# Antibody Fv mutants against a Streptomyces phosphopantetheine-binding protein

The target was a phosphopantetheine-binding protein from Streptomyces, possibly a single domain of it. All structures and binding effects described here were computed, and none was measured.

Target sequence: MTALVKEISELWGEYLDGCEVGADDDFFALGGNSLIGIRIIDRVTRDYGVELSVRDFYLAQTPARVAELIEQGRAQR

Starting Fv: VH: DVQLQQSGAELVRPGASVKLSCKASGYTFTIPIFHWVKQTPVHGLEWIGAIDPELDRTAYSQKFKGKATKTADKSSSTAYMELRSLTSEDSAVYYCTISDVDTWVPFYWGQGTLVTVSS VL: DIVMTQSPKSMSMSVGERVTLSCKASENIYSYLSWYQQKPEQSPKLLIYGASNRYTGVPDRFTGSGSATDFTLTLSSVQAEDLADYYCGQTIMLLLTFGAGTKLELK

Predicted complex (target, then binder):
Amino acid sequence: MTALVKEISELWGEYLDGCEVGADDDFFALGGNSLIGIRIIDRVTRDYGVELSVRDFYLAQTPARVAELIEQGRAQR
Amino acid sequence: DVQLQQSGAELVRPGASVKLSCKASGYTFTIPIFHWVKQTPVHGLEWIGAIDPELDRTAYSQKFKGKATKTADKSSSTAYMELRSLTSEDSAVYYCTISDVDTWVPFYWGQGTLVTVSS
Amino acid sequence: DIVMTQSPKSMSMSVGERVTLSCKASENIYSYLSWYQQKPEQSPKLLIYGASNRYTGVPDRFTGSGSATDFTLTLSSVQAEDLADYYCGQTIMLLLTFGAGTKLELK
């Protein structure tokens, strides 16, 4: 688990009542909802400088896949 | 030209269950999301929940958890909603509406299904 | 849960008048706000999405504006066929939440 994947997992947990979130845990299966999802997207923009689309976030679903999107966004300069 | 065909009107007794259907056609290029919406004169439009049959995901309004169960058949592009333990408060028009993962906005609504719960 | 508050509850207007309808969200919903029109005995129809974008076929007299928590639907010149209930709704991913609606009546 990369440091970024761990950071995103912890971010999920902050919004999901502190539950322990694994790298491959699905956001909606953990009880995430649409508003929480948008707030996470906004938080990712603030903390990592990457604007995730709502579509890409919805399709990614896990901390590991979101971390991949963030890394891809940083690599595109 | 998207079409949503909802199942016909239902007249049911209190305590029974009813299963409503909504068949979509005329879309081919996005992941459809089906929403169910209840309408009464008192409460107006109330969202019940959504189902994404492609990714097998659901969401429910807190008010309707335990009352409504949504399923879908991906191969027939048909969404279903079962309402259980019916009471007179469940008498309403129930709409099916469709959105997608690109816009998220319900852009087409079915004709509605009237459910009447009477003793 | 997000609460969508619409005002006024109803209003009576003459043809040709300018009408402004309000929709307020209990939390920041950015621009994920849609407006719907429902005429008597008809299904709702999408008017505005993304707070300000007209859906296909919607007349130019309908204008949506606002962001974050405060949203407005304006009819620049009300027509007889605009007699309807108007609902706002937030639409974020799978979540959909409606306001209670505003009834537009003509004098």

Residues are numbered sequentially along each chain, without a standard antibody scheme.

The starting Fv sat on a mostly helical surface. Heavy-chain Asp52, Leu55 and Arg57 in CDR-H2, with Val101 and Trp104 in CDR-H3, surrounded target Tyr58. Light-chain CDR-L3 lay against target Ser34, with its Met93 reaching target Gly37, Val54 and Phe57, while CDR-L1 covered target Ile38. Salt bridges joined heavy-chain Arg57 to target Asp26, heavy-chain Asp102 to target Arg55, and light-chain Glu27 to target Arg39.

Each mutant was built from and compared with the best design so far, called the reference.

## 1. Heavy-chain Arg57→Tyr/Ser99→Thr

Predicted binding was stronger. Arg57 had formed a salt bridge with target Asp26, touched Phe28 and Tyr58, and hydrogen-bonded to the Tyr58 backbone. Tyr57 hydrogen-bonded to target Asp26 and Gln61 and packed against all four residues. A ring tipped with a hydroxyl plausibly suited this mixed aromatic and polar patch, although the mutations were not separated.

Position 99, in CDR-H3, made no steady contact in either form. Light-chain Leu94 gained target Phe28, while light-chain packing on target Leu35, Ile38 and Asp42 thinned. Both mutations were carried forward.

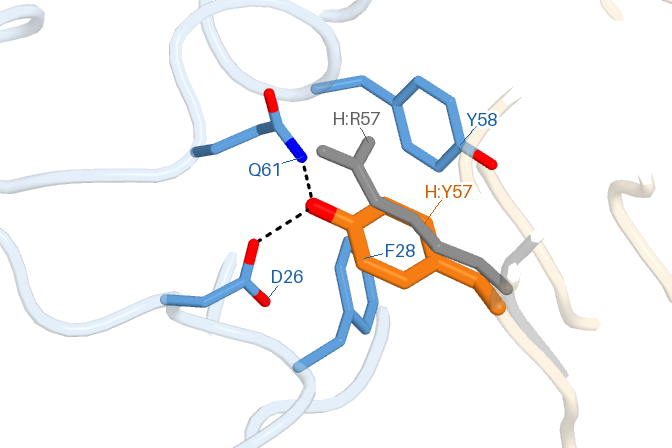
Heavy-chain Arg57→Tyr beside target Asp26, Phe28, Tyr58 and Gln61, with the old side chain gray, the new one orange and the target blue. These views use one predicted model apiece and draw its polar contacts as dashes; only those that persist from model to model count as bonds in the text.

## 2. Light-chain Tyr30→Phe/Ile92→Met/Met93→Tyr/Leu94→Trp

The calculation strongly disfavored this mutant and could not place it reliably. In the reference, Tyr30 hydrogen-bonded to target Asp42, Ile92 touched target Ser34 and Ile38, and Met93 and Leu94 reached target Phe28 and Tyr58. Losing the hydroxyl or crowding CDR-L3 with large rings could each have contributed. The reference stayed.

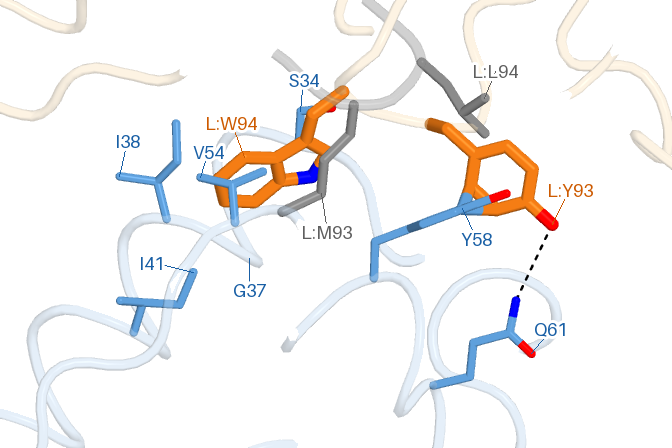
Light-chain Met93→Tyr/Leu94→Trp near target Ser34, Ile38, Val54 and Tyr58.

## 3. Heavy-chain Pro32→Tyr/Asp102→Glu/Val105→Thr/Pro106→Ala

The modelled interaction got stronger. Glu102 kept the salt bridge that Asp102 had made with target Arg55 and also packed against that residue, perhaps thanks to its extra methylene. Position 32 in CDR-H1 and positions 105 and 106 in CDR-H3 had no steady contacts before or after, though replacing prolines could have altered the loops. The light-chain Leu94 backbone gained a hydrogen bond to target Ser34. No single mutation could be credited, and all four entered the reference.

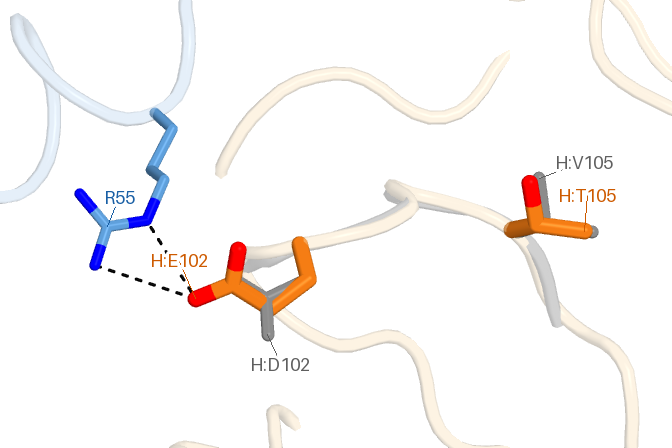
Heavy-chain Asp102→Glu/Val105→Thr with target Arg55.

## 4. Light-chain Thr91→Gly

This mutation was favored by the calculation. Neither residue at this CDR-L3 position touched the target steadily. Light-chain Tyr30 gained packing on target Ile38 and Val54, while contacts lapsed between heavy-chain Trp104 and target Arg55 and between light-chain Ile92 and target Val54. The light-chain Leu94 hydrogen bond to target Ser34 also disappeared. Glycine may have let the loops resettle, but these mixed changes did not clearly explain the gain. Gly91 was retained.

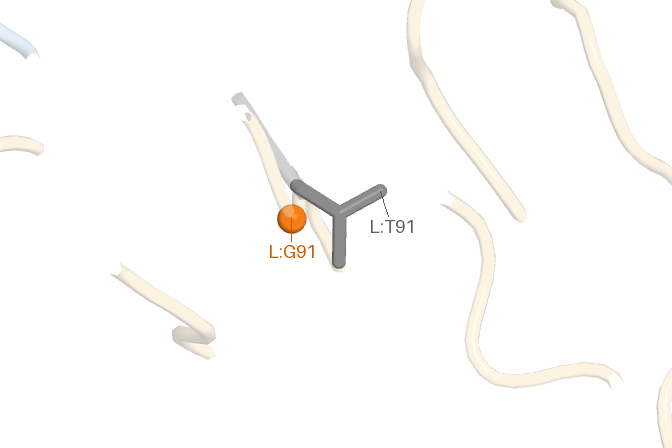
Light-chain Thr91→Gly, with no target residue close enough to draw.

## 5. Heavy-chain Tyr57→Arg/Trp104→Phe

Predicted binding was much weaker. Arg57 recovered its salt bridge with target Asp26 but lost tyrosine's contacts with target Gln61. Phe104 touched target Val54 and Tyr58, as tryptophan had, and added Arg55. That arginine lost its contact with heavy-chain Val101, while the light-chain Leu95 backbone gained a hydrogen bond to target Ser34. The reversion, the smaller ring or both may have been responsible, and neither was kept.

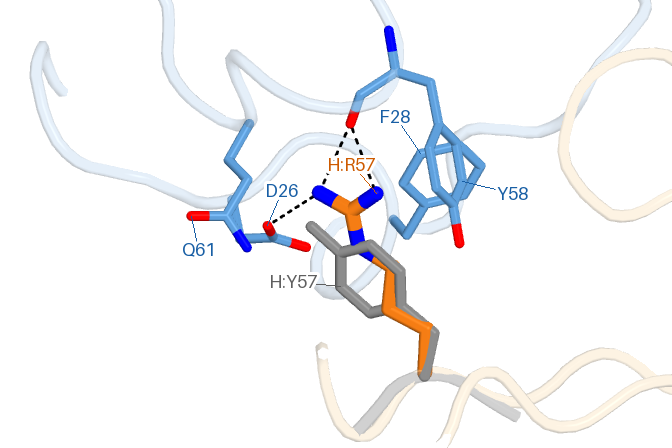
Heavy-chain Tyr57→Arg among target Asp26, Phe28, Tyr58 and Gln61.

## 6. Heavy-chain Leu55→Phe/Glu102→Asn and light-chain Glu27→Gln/Leu94→Trp

The modelled interaction weakened sharply, and no dependable complex emerged. The two glutamates had paired with target Arg55 and Arg39, and neutral amides cannot form salt bridges. Both leucines had rested against target Tyr58, where larger rings may not have fitted. The causes could not be separated, and the mutant was dropped.

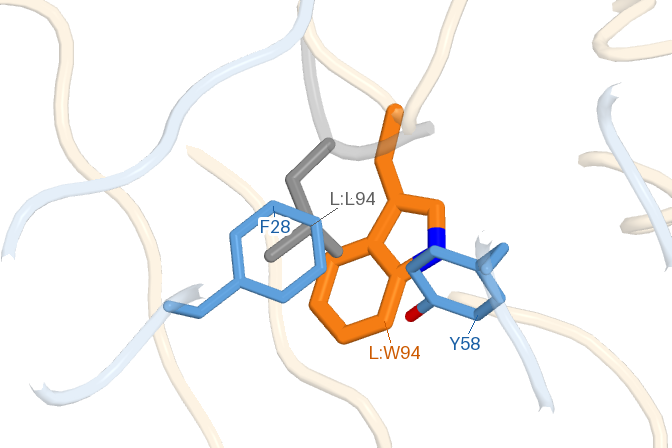
Light-chain Leu94→Trp, overlaid on the earlier pose, with target Phe28 and Tyr58.

## 7. Heavy-chain Ile31→Val

Predicted binding was essentially unchanged. This CDR-H1 position had no steady target contact with either side chain, so removing a methylene probably cost little. Ile31 remained in the reference.

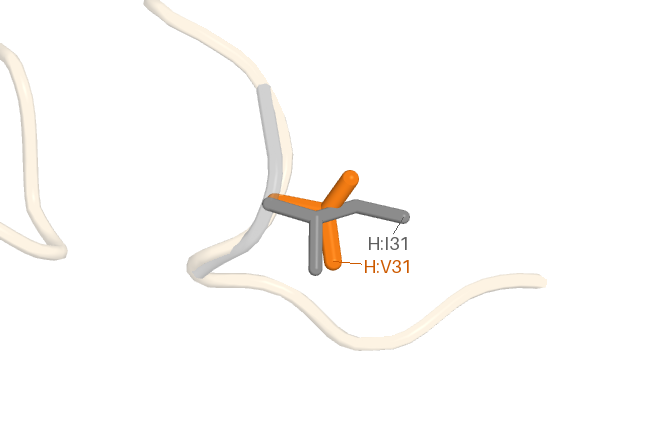
Heavy-chain Ile31→Val, with no target residue within drawing range.

## 8. Heavy-chain Ile31→Val/Thr58→Glu

The calculation rated this pair about level with the reference. Although it adjoined heavy-chain Tyr57 in CDR-H2, position 58 did not engage the target as threonine or glutamate, and neither did Val31. The added charge apparently found no partner. Neither mutation was adopted.

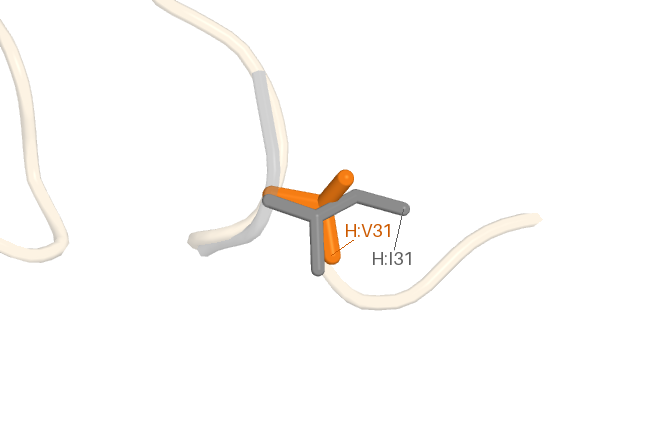
Heavy-chain Ile31→Val in the double mutant, with no target residue near enough to show.

## 9. Heavy-chain Tyr57→Phe

The modelled interaction got weaker. Phenylalanine still packed against target Asp26, Phe28 and Gln61, but lost the hydrogen bonds to Asp26 and Gln61 and the contact with target Tyr58. Since only the hydroxyl had been removed, that group appeared to matter, perhaps also by holding the ring in position. Tyr57 stayed.

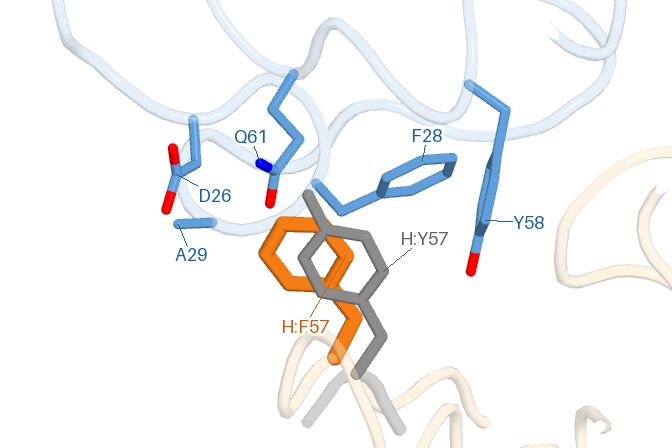
Heavy-chain Tyr57→Phe near target Asp26, Phe28, Tyr58 and Gln61.

## 10. Heavy-chain Asp52→Gln

Predicted binding fell steeply, leaving the pose uncertain. Asp52 had packed against target Tyr58 and hydrogen-bonded to it. Glutamine can also accept hydrogen bonds, but it is longer and uncharged, so polarity alone seemed insufficient here. The mutation was discarded.

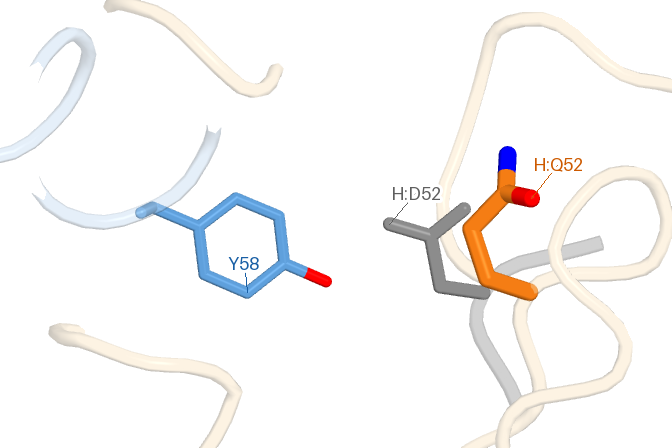
Heavy-chain Asp52→Gln, superimposed on the earlier pose, beside target Tyr58.

## 11. Heavy-chain Asp52→Ile

Isoleucine was heavily disfavored by the calculation, which found no trustworthy placement. Its branched, nonpolar side chain could not reproduce the hydrogen bond to target Tyr58. Together with the glutamine result, this suggested a need for a short carboxylate, and Asp52 was kept.

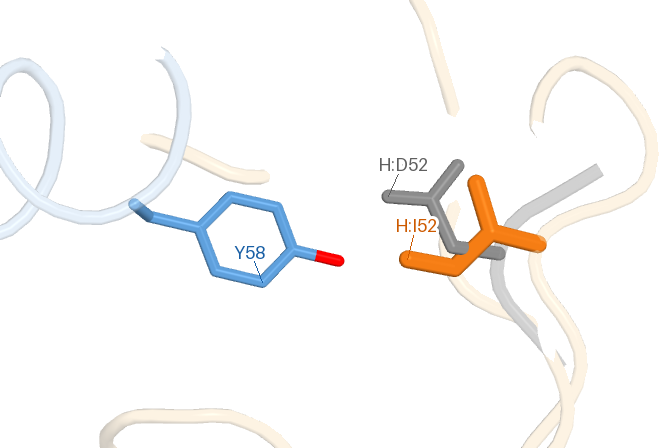
Heavy-chain Asp52→Ile, laid onto the earlier pose, next to target Tyr58.

## 12. Light-chain Tyr32→Asp/Met93→Lys

Predicted binding was far weaker, with no well-defined pose. Tyr32 in CDR-L1 had covered target Val54, and Met93 had lain among target Phe28, Ser34, Gly37, Val54, Phe57 and Tyr58. Burying charges against this largely nonpolar surface was probably costly, though neither mutation was tested alone. The reference was unchanged.

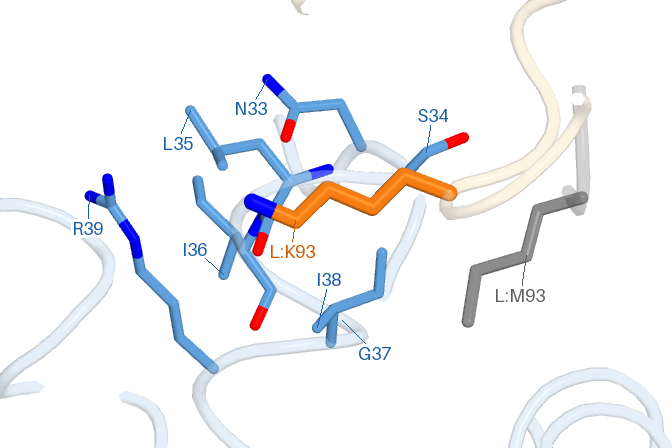
Light-chain Met93→Lys, placed on the earlier pose, near target Ser34, Gly37 and Ile38.

## 13. Heavy-chain Trp104→Tyr

The modelled interaction became much weaker, and its geometry was unreliable. Trp104 had spanned target Val54 and Tyr58. Tyrosine, like the phenylalanine in mutant 5, offered a smaller ring, which suggested that the site preferred the broad indole over aromatic side chains in general. Trp104 was retained.

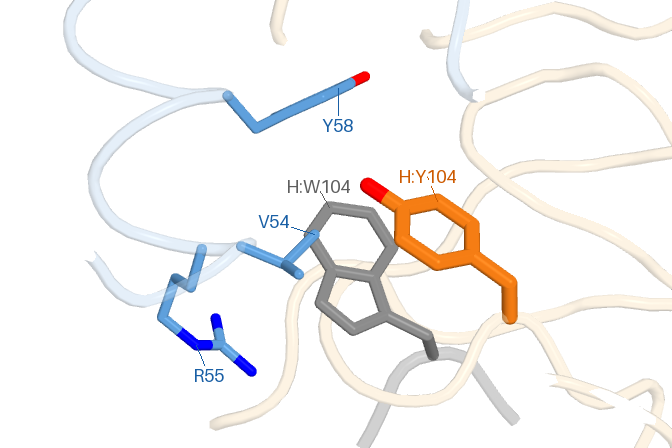
Heavy-chain Trp104→Tyr with target Val54, Arg55 and Tyr58.

## 14. Heavy-chain Asp52→Phe/Leu55→Phe/Tyr57→Arg and light-chain Met93→Tyr

This combination was strongly disfavored by the calculation and yielded no credible pose. All four original residues had touched target Tyr58. The mutant removed the Asp52 carboxylate and Tyr57 hydroxyl and introduced rigid rings around that tyrosine. Lost hydrogen bonds and crowding were both plausible causes. Nothing was carried forward.

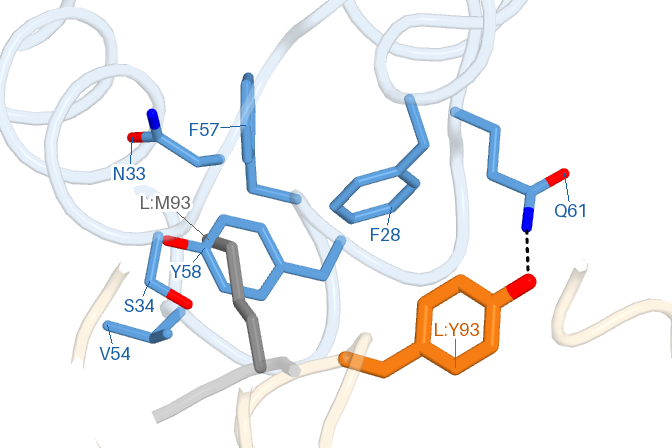
Light-chain Met93→Tyr among target Phe28, Ser34, Val54, Phe57 and Tyr58.

## 15. Heavy-chain Leu55→Lys/Trp104→Asn and light-chain Ile92→Thr/Leu94→Phe

Predicted binding dropped greatly, and the Fv could not be positioned with confidence. Leu55, Trp104 and Leu94 had enclosed target Tyr58, while Ile92 had covered target Ile38. Three hydrophobic side chains became polar or charged and the fourth grew, which probably disrupted packing, though their shares were unknown. The reference stood.

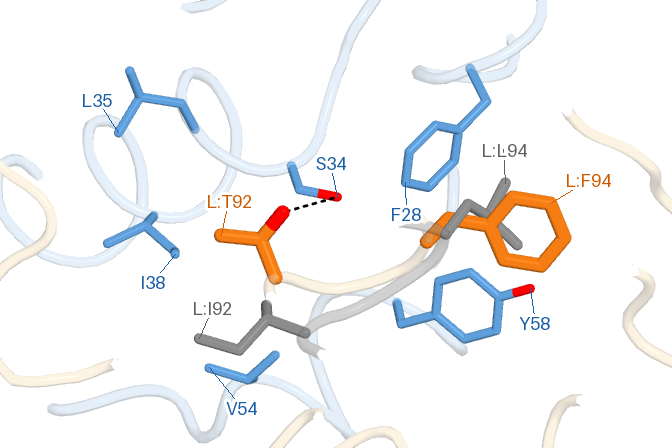
Light-chain Ile92→Thr/Leu94→Phe near target Phe28, Ser34, Ile38 and Tyr58.

## 16. Light-chain Leu94→Asp

The modelled interaction was far weaker, without a settled pose. Leu94 had packed against target Phe28 and Tyr58, whose rings would poorly compensate a carboxylate for leaving water. Tryptophan and phenylalanine had also appeared here in disfavored mutants, albeit with other mutations, so a medium-sized aliphatic residue seemed the best fit. Leu94 stayed.

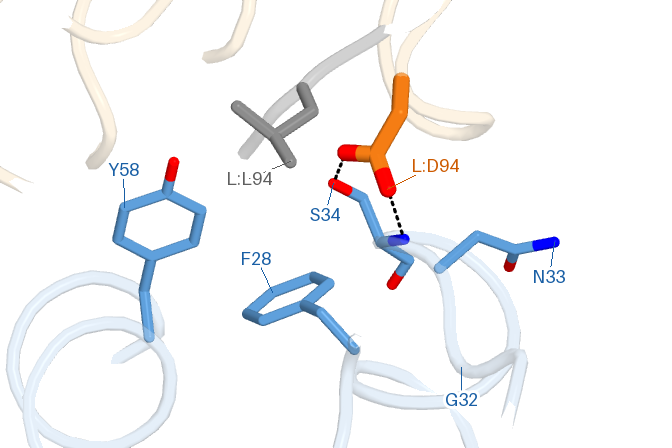
Light-chain Leu94→Asp near target Phe28, Ser34 and Tyr58.

## The final design and what the target wants

Mutant 4 was the best overall, with a confidently modelled interface and much stronger predicted binding than the starting Fv. It carried heavy-chain Pro32→Tyr/Arg57→Tyr/Ser99→Thr/Asp102→Glu/Val105→Thr/Pro106→Ala and light-chain Thr91→Gly.

Final Fv: VH: DVQLQQSGAELVRPGASVKLSCKASGYTFTIYIFHWVKQTPVHGLEWIGAIDPELDYTAYSQKFKGKATKTADKSSSTAYMELRSLTSEDSAVYYCTITDVETWTAFYWGQGTLVTVSS VL: DIVMTQSPKSMSMSVGERVTLSCKASENIYSYLSWYQQKPEQSPKLLIYGASNRYTGVPDRFTGSGSATDFTLTLSSVQAEDLADYYCGQGIMLLLTFGAGTKLELK

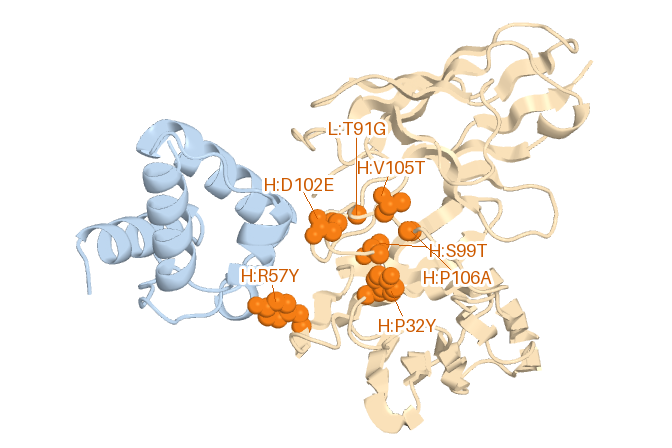
The final complex, with the target pale blue, the Fv pale orange and side chains differing from the start as orange spheres.

The predictions favored a close enclosure of target Tyr58 and its neighbors. Single mutations supported a short carboxylate at heavy-chain 52, a hydroxyl-bearing ring at heavy-chain 57 for target Asp26 and Gln61, and tryptophan at heavy-chain 104. They also favored leucine over aspartate at light-chain 94 and glycine over threonine at light-chain 91.

Evidence from combined mutations was less direct. It pointed to nonpolar, nonaromatic side chains at heavy-chain 55 and light-chain 92 and 93, tyrosines at light-chain 30 and 32, and acidic residues at heavy-chain 102 and light-chain 27 facing target Arg55 and Arg39. Heavy-chain 31 and 58 tolerated the changes tried. Overall, the predictions favored avoiding charges on the nonpolar patch, extra bulk in CDR-L3, a smaller ring at heavy-chain 104, and any loss of the hydrogen bonds made by heavy-chain 52 and 57.